# Fitting a nanobody to N-alpha-acetyltransferase 40

A surface that mixes carboxylates with tyrosine rings poses a chemical problem: a binder must cover the rings while compensating charged groups for the water they lose. A 115-residue nanobody faced such a site on N-alpha-acetyltransferase 40 from *Lipomyces*. All structures and outcomes here were computed, so prediction rather than experiment decided each comparison.

Target sequence: MALDQNRLVSAFASISSEQLTNLYGASLRFPAGGTRGDTAFELSMRRWDDLSSEEFTACFDLVKNNLMGMYKNSTMGWSPRKKMAEMKESGLIYILLMSKSATVGFISFMVTIEEDECVVYCYELQLPESLRGRGLGKTLLSIMEDIAVKAGVPTAMLTVFSSNPAQHFYRSLGYVPVEHSPRAKNLRNGVVKQPSYYILAKSLL

Starting nanobody: QLQLVESGGGLVQAGGSMRLSCAASRNIINYEMGWHRQAPGKQRELVAKIKNDKIDYADSVKGRFTISRDNTKNTVYLQMNSLKVEDTAVYYCAAYRTRTGDYYWGQGTQVTVSS

Co-folded model of the target and the binder:
Amino acid sequence: MALDQNRLVSAFASISSEQLTNLYGASLRFPAGGTRGDTAFELSMRRWDDLSSEEFTACFDLVKNNLMGMYKNSTMGWSPRKKMAEMKESGLIYILLMSKSATVGFISFMVTIEEDECVVYCYELQLPESLRGRGLGKTLLSIMEDIAVKAGVPTAMLTVFSSNPAQHFYRSLGYVPVEHSPRAKNLRNGVVKQPSYYILAKSLL
Amino acid sequence: QLQLVESGGGLVQAGGSMRLSCAASRNIINYEMGWHRQAPGKQRELVAKIKNDKIDYADSVKGRFTISRDNTKNTVYLQMNSLKVEDTAVYYCAAYRTRTGDYYWGQGTQVTVSS
Repeated sequence: MALDQNRLVSAFASISSEQLTNLYGASLRFPAGGTRGDTAFELSMRRWDDLSSEEFTACFDLVKNNLMGMYKNSTMGWSPRKKMAEMKESGLIYILLMSKSATVGFISFMVTIEEDECVVYCYELQLPESLRGRGLGKTLLSIMEDIAVKAGVPTAMLTVFSSNPAQHFYRSLGYVPVEHSPRAKNLRNGVVKQPSYYILAKSLL
Repeated sequence: QLQLVESGGGLVQAGGSMRLSCAASRNIINYEMGWHRQAPGKQRELVAKIKNDKIDYADSVKGRFTISRDNTKNTVYLQMNSLKVEDTAVYYCAAYRTRTGDYYWGQGTQVTVSS
């Protein structure tokens, strides 16, 4: 089991663009019966190092615009340099939501080991406010989940700030706190302090 | 939580060699693993780090030190050759997880290079 997990993680960490497309390109689809609305969107898939400067900047700007405030209010703080380095980490796969060749949303994820379990970890799922509520987030998440199933990865996992309303979106799609997720604490003054983030997971089997 | 235990330190003469090991309590394949050192009265400094196929060395150790890892044993190594008195320090194993920003540190192992 452990050797098979390491091989799977290593395969994704070294996957070529050709392999990525050949093995997982068919997962890039909008769901049956859903509509793309009146705006034509396209989906594109990238290795961590295959994003153009424009594509990377668009993804980073989405993270900054959506999450910088929450990072600043956390013990992690906000560091553009650290976030950019994280977003280029080898093994990340990007699915870009494109409109007229512009990147307007994305999901990024990595096949990795968490608590000795192989998981697909969602690093980012970002849409501008104007594109939310149209099923696009669910579409991007479903693509990640389908790729994980094809690769034999049994679990999807993510971290979400407790202050981020997106936690309710994930929970509605079957993501639940894992055992090691931070928990609420009872303080001496009778106040219940919620954790700053949750770790959520979904079984894909 | 991830625990790191260093071994292999001790006394060595200048020009000699030494190999440090860092055993991790969990799978380390997706961590950036590294060796740092702190000489008396100085700031802790990066010596070498490894993530997947990317390795970085401090200029002061390039060509003399080699970092490696065995993910099946959850172990990271630092091979130190051509040791100098200036390499005398406590050497710490570190693991960094970019997604969480967490650092994990071992308790350190003393390396003393005598002239």

Numbering is sequential along each chain and follows no antibody scheme. Residues belong to the nanobody unless marked as the target's. Each mutant was made from, and compared with, the reference, meaning the best design so far.

## The CDR1 and CDR3 contacts

In p.Asn30Gly + p.Arg99Met, CDR1 gave up a hydrogen bond to target Thr112. CDR3 lost an arginine that had paired with target Glu114 and lain against target Tyr121 and Tyr123. The predicted outcome was a gain in binding, and this mutant became the reference.

Met99 still covered both rings, while Gly30 only grazed the target. Elsewhere, Asn52 gained a hydrogen bond to the backbone of target Ser90, and Thr100 met target Ile199. The loops may have settled more comfortably, although neither replacement could be credited alone.

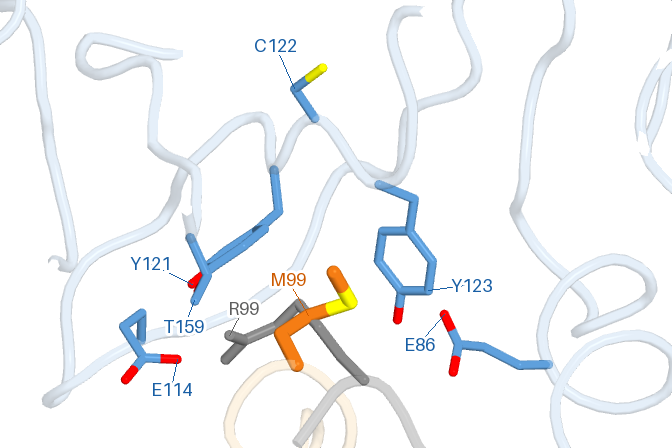
The p.Arg99Met site, with the old side chain gray, the new one orange, and target residues including Glu114, Tyr121 and Tyr123 blue. Throughout, dashed lines are the polar contacts of just the one model drawn; the text goes by what most predictions agree on, which may be fewer bonds.

The mutant p.Arg97Tyr + p.Thr98Asn altered an arginine salt-bridged to target Glu114 and Glu115, and a threonine resting on target Glu86. The computed verdict was a severely impaired binder. No reliable binding geometry emerged, possibly because neutral tyrosine compensated the two carboxylates poorly.

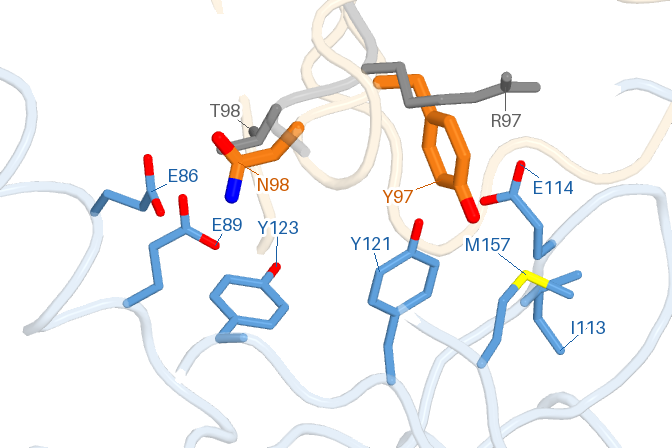
p.Arg97Tyr + p.Thr98Asn overlaid on the earlier pose, near target Glu86 and Glu114.

With p.Asn27Ala + p.Lys51Tyr, the changes fell on an asparagine touching target Asn6, Ile113 and Asp116, and a CDR2 lysine paired with target Glu89. The modelled complex appeared far less stable than the reference. Its arrangement was uncertain, but losing both a hydrogen-bonding amide and a salt bridge was a plausible cause.

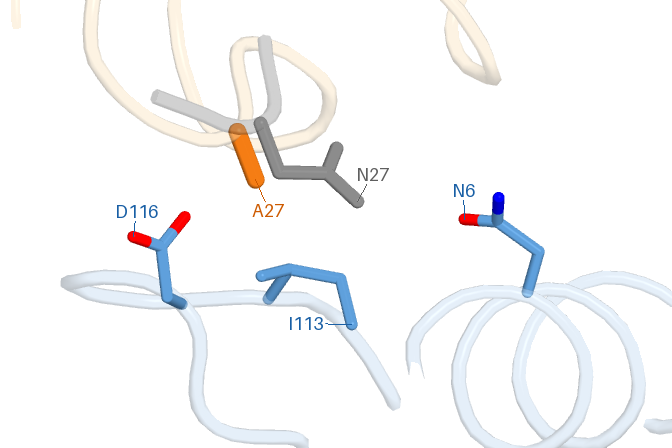
p.Asn27Ala beside target Asn6, Ile113 and Asp116.

Before p.Ile29Met + p.Tyr96His, the isoleucine lay against target Val9 and Ile113, and the tyrosine brushed target Lys82. The mutant was predicted to bind about as tightly as the reference and was not kept. Met29 contacted target Asn6 and Val9, while His96 found no lasting partner. Contacts from Thr98 to target Glu86 and from Asp102 to target Tyr197 also disappeared. The contacts did not explain why these losses cost so little.

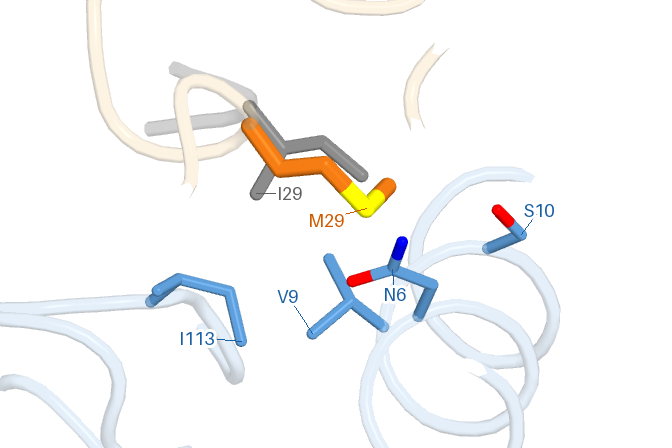
p.Ile29Met among target Asn6, Val9 and Ile113.

The pair p.Arg97Asn + p.Gly101Glu replaced the partner of target Glu114 and Glu115, and a glycine skimming target Met76. In the prediction it performed far worse than the reference and could not be placed reliably. Making CDR3 more negative beside an acidic patch may have been responsible.

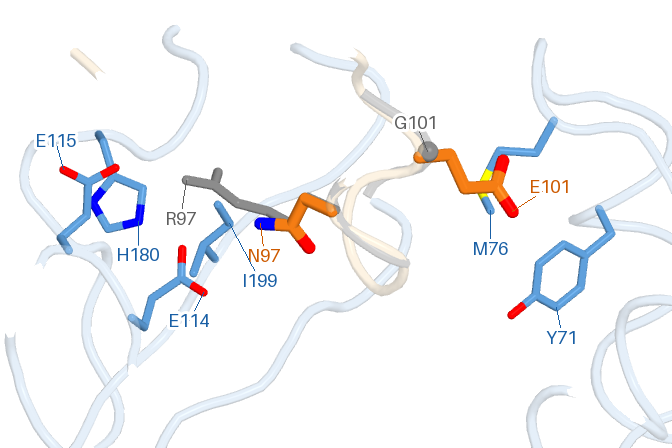
p.Arg97Asn + p.Gly101Glu overlaid on the earlier pose, near target Met76, Glu114 and Glu115.

In p.Gly30Asn + p.Thr100Ser, the outgoing glycine had grazed target Thr112 and Ile113, and the threonine had rested on target Tyr197 and Ile199. The outcome was a large predicted loss of binding, with no dependable geometry. Since the starting design had accommodated Asn30, the missing threonine methyl group was a reasonable suspect, though its effect was not isolated.

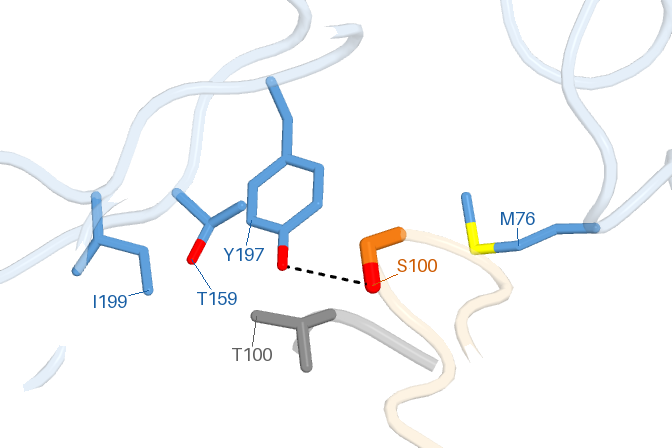
p.Thr100Ser beside target Tyr197 and Ile199.

The mutant p.Arg97Asp + p.Met99Arg changed the residues facing target Glu114 and Glu115 and target Tyr121 and Tyr123, respectively. It was judged, by computation, a much weaker binder, and its placement was unresolved. Asp97 probably repelled the glutamates, a penalty that restoring Arg99 may have been unable to offset.

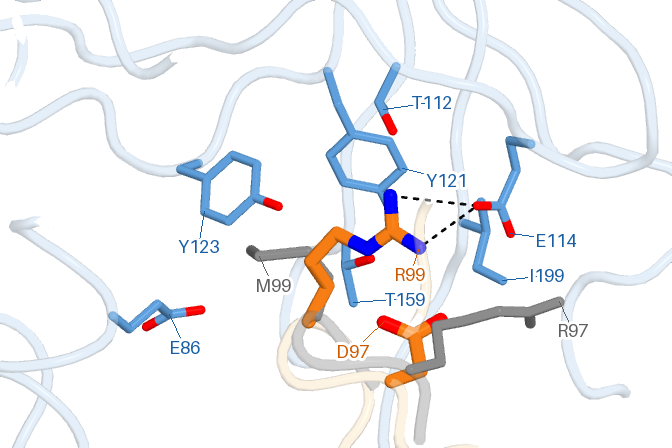
p.Arg97Asp + p.Met99Arg among target Glu114, Tyr121 and Tyr123.

## The target's acidic loops

The replacements p.Arg26Ser + p.Lys51Leu removed an arginine paired with target Glu115 and Asp116, and the lysine paired with target Glu89. The predicted complex looked much less stable than the reference and had no well-defined orientation. The likely cost was the loss of charge pairing at two separate loops.

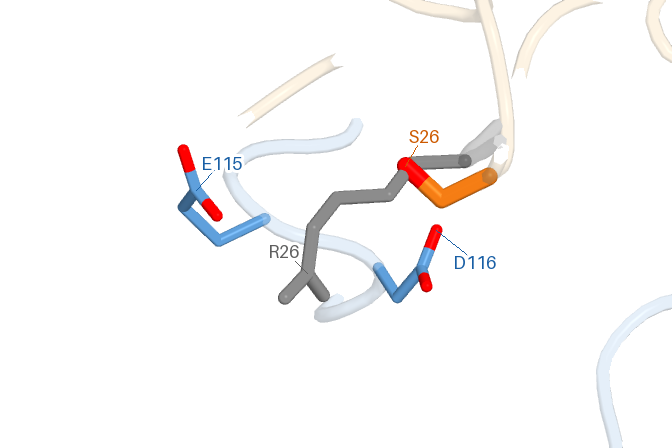
p.Arg26Ser overlaid on the earlier pose, beside target Glu115 and Asp116.

In p.Arg26Gln + p.Tyr96Thr, the same arginine was exchanged along with the tyrosine that lightly touched target Lys82. The mutant was expected to bind far more loosely, and no convincing complex formed. Because histidine had been tolerated at position 96, suspicion fell on the lost charge of Arg26, although threonine could have done its own harm.

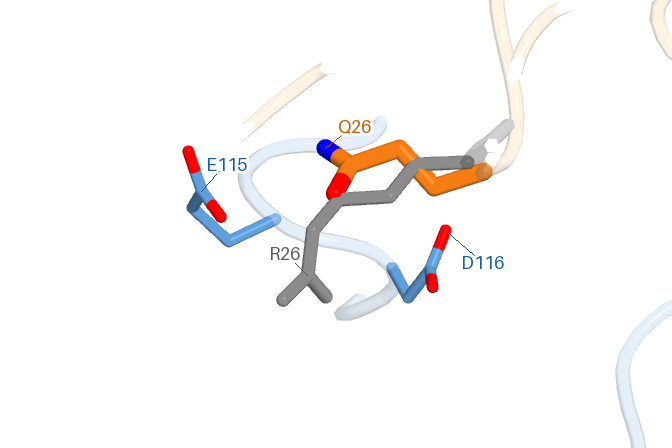
p.Arg26Gln overlaid on the earlier pose, facing target Glu115 and Asp116.

## Around the rim of the site

The pair p.Asn27Tyr + p.Thr98Arg replaced the amide bonded to target Asn6 and the threonine against target Glu86. It performed worse than the reference in the model. Tyr27 kept the backbone hydrogen bond to target Asp116 and touched target Gln5 and Ile113, but lost the bond to target Asn6. Arg98 formed a salt bridge with target Glu86 while approaching target Lys83. The lost bond or the nearby like charge may have outweighed the new pairing.

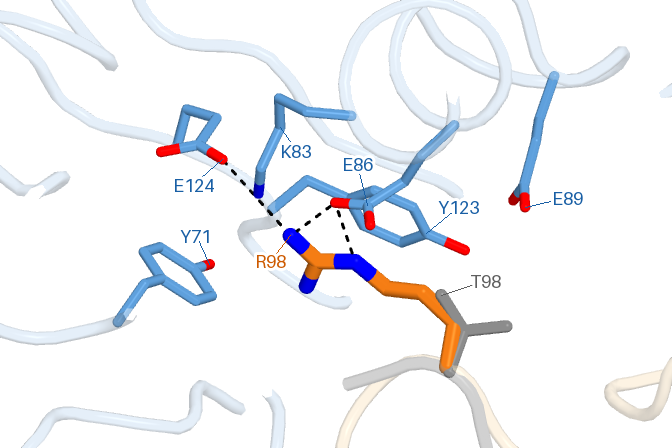
p.Thr98Arg among target Lys83, Glu86 and Tyr123.

Both residues changed in p.Tyr31Phe + p.Gly101Ala had made only glancing contact, with target Glu115 and Met76 respectively. The result was a large loss of predicted binding, with no trustworthy placement. Such slight contacts did not explain it, although CDR3 might have needed a backbone shape favored by glycine.

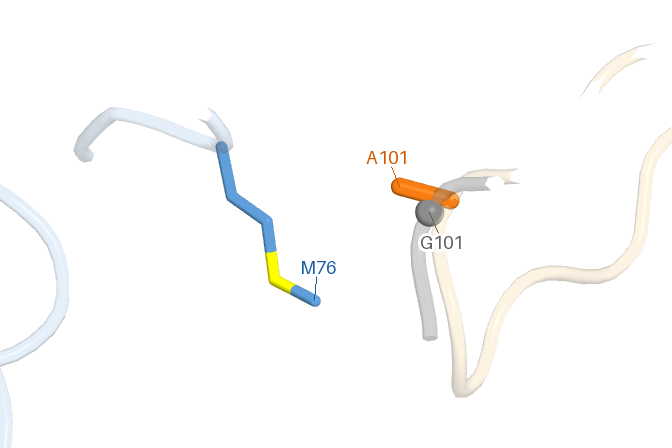
p.Gly101Ala beside target Met76.

The mutant p.Gly30His + p.Thr100Phe put rings in place of the glycine near target Thr112 and Ile113 and the threonine against target Tyr197 and Ile199. The predicted verdict was a greatly impaired binder. Crowding at either site was conceivable, but no reliable structure was available to confirm it.

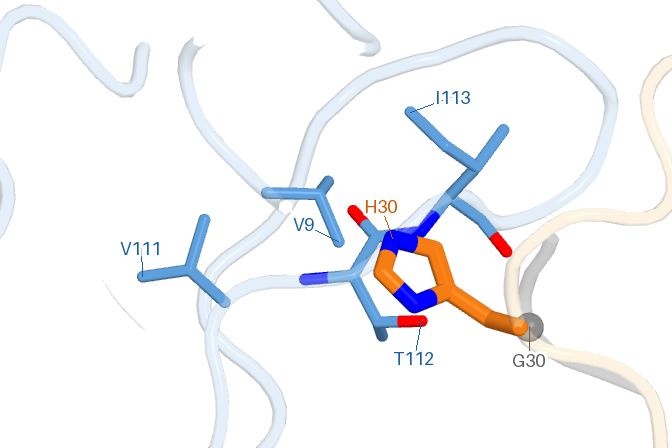
p.Gly30His overlaid on the earlier pose, near target Val9, Thr112 and Ile113.

In p.Lys54Asp + p.Asp102Glu, the old lysine had lacked a consistent partner, whereas the old aspartate had hydrogen-bonded to target Tyr197. The modelled complex appeared more stable, and both replacements entered the reference.

Asp54 bonded to the side chain and backbone of target Ser90, and Glu102 preserved the bond to target Tyr197, although Ile29 lost touch with target Val9. A short carboxylate accepts hydrogen bonds that lysine cannot, which suggested a reason for the gain without excluding a contribution from Glu102.

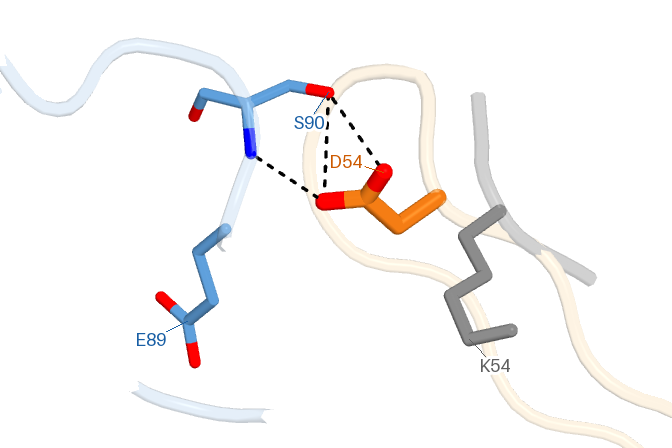
p.Lys54Asp beside target Glu89 and Ser90.

## The target's strands

The pair p.Ile29Ser + p.Arg97His changed an isoleucine now lying on target Asn6 and Ile113, and the arginine paired with target Glu114. Binding was predicted to be far looser than in the reference, with no settled geometry. Lost hydrophobic packing, weaker charge pairing, or both could have been responsible.

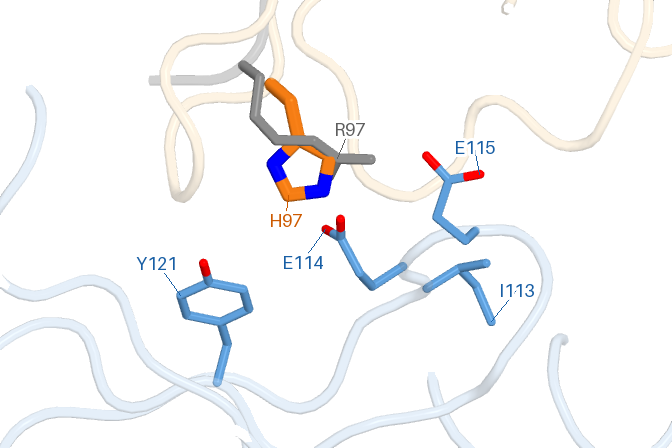
p.Arg97His overlaid on the earlier pose, near target Glu114 and Tyr121.

The replacements p.Arg26Asn + p.Asn52Gln affected the salt bridges to target Glu115 and Asp116, just beyond a strand, and the hydrogen bond to the backbone of target Ser90. The mutant fared far worse than the reference in the prediction and could not be positioned with confidence. It again implicated Arg26, though the longer amide at position 52 might also have fitted poorly.

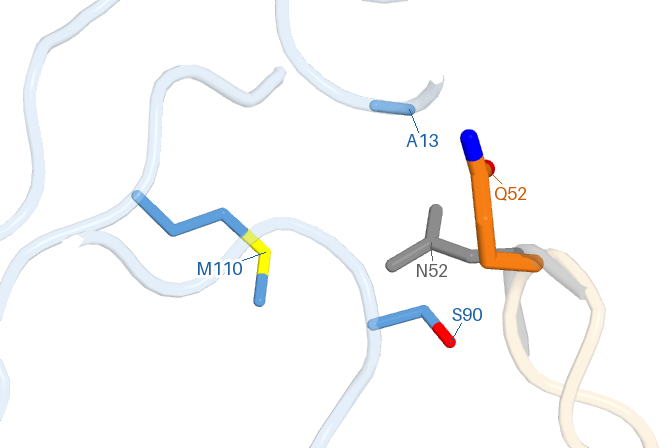
p.Asn52Gln overlaid on the earlier pose, near target Ala13, Ser90 and Met110.

In p.Arg97His + p.Met99Arg, the outgoing arginine had paired with target Glu114, and the methionine had covered target Tyr121 and Tyr123. The outcome was a predicted gain in binding, and the mutant became the reference.

His97 hydrogen-bonded to target Glu114 and lay against target Tyr121. Arg99 covered both rings, bonded to the backbone of target Tyr123 and formed salt bridges with target Glu86 and Glu124, despite nearby target Lys83. Thr98 gained a hydrogen bond to target Glu89.

In the starting design, Arg97 and Arg99 had shared target Glu114, so histidine may have let the two positions serve different carboxylates. Each replacement had also appeared in a much poorer mutant, which suggested that their value depended on the accompanying residues.

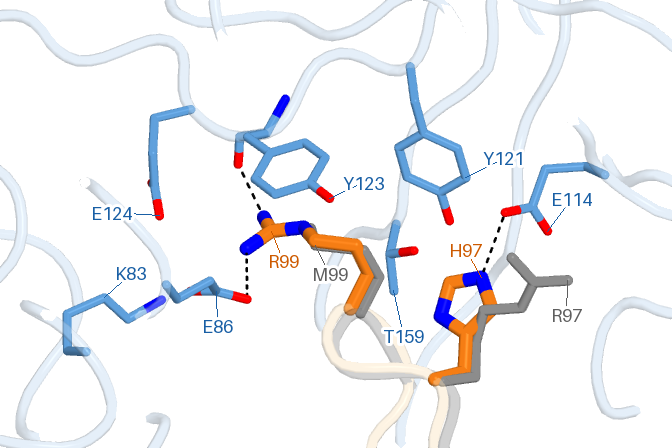
p.Arg97His + p.Met99Arg among target Glu86, Glu114, Tyr121, Tyr123 and Glu124.

## The whole interface

The best design carried p.Asn30Gly + p.Lys54Asp + p.Arg97His + p.Asp102Glu, with position 99 back to arginine. It was predicted to bind far better than the starting nanobody, although confidence in its interface was only moderate.

Final sequence: QLQLVESGGGLVQAGGSMRLSCAASRNIIGYEMGWHRQAPGKQRELVAKIKNDDIDYADSVKGRFTISRDNTKNTVYLQMNSLKVEDTAVYYCAAYHTRTGEYYWGQGTQVTVSS

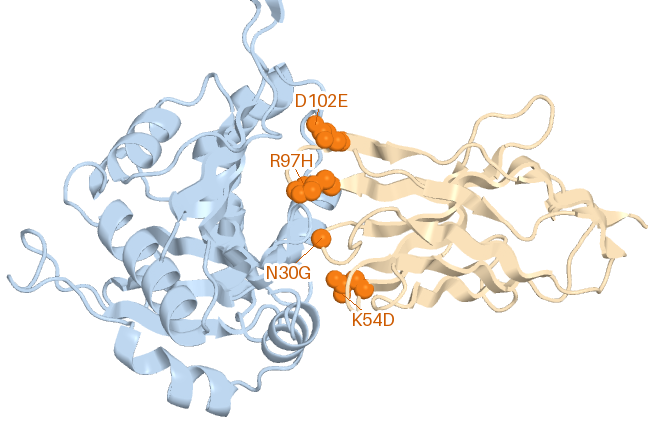
The final complex, with the target pale blue, the nanobody pale orange, and side chains that differ from the start as orange spheres.

The predictions favored positive side chains placed at specific carboxylates: Arg26 at target Glu115 and Asp116, Lys51 at target Glu89, and Arg99 across the tyrosines to target Glu86 and Glu124. Position 97 suited a hydrogen-bond donor for target Glu114, either arginine or, alongside Arg99, histidine.

Around these, they favored polar groups from Asn27 to target Asn6, Asn52 and Asp54 to target Ser90, and Glu102 to target Tyr197. Nonpolar packing came from Ile29 and Thr100, and glycine was preferred at positions 30 and 101.

They disfavored neutralizing positions 26 or 51, adding acid at 97 or 101, shrinking 29 or 100, and placing rings at 27, 30 or 100. Because every mutant carried two replacements, these preferences for individual positions remained inferences.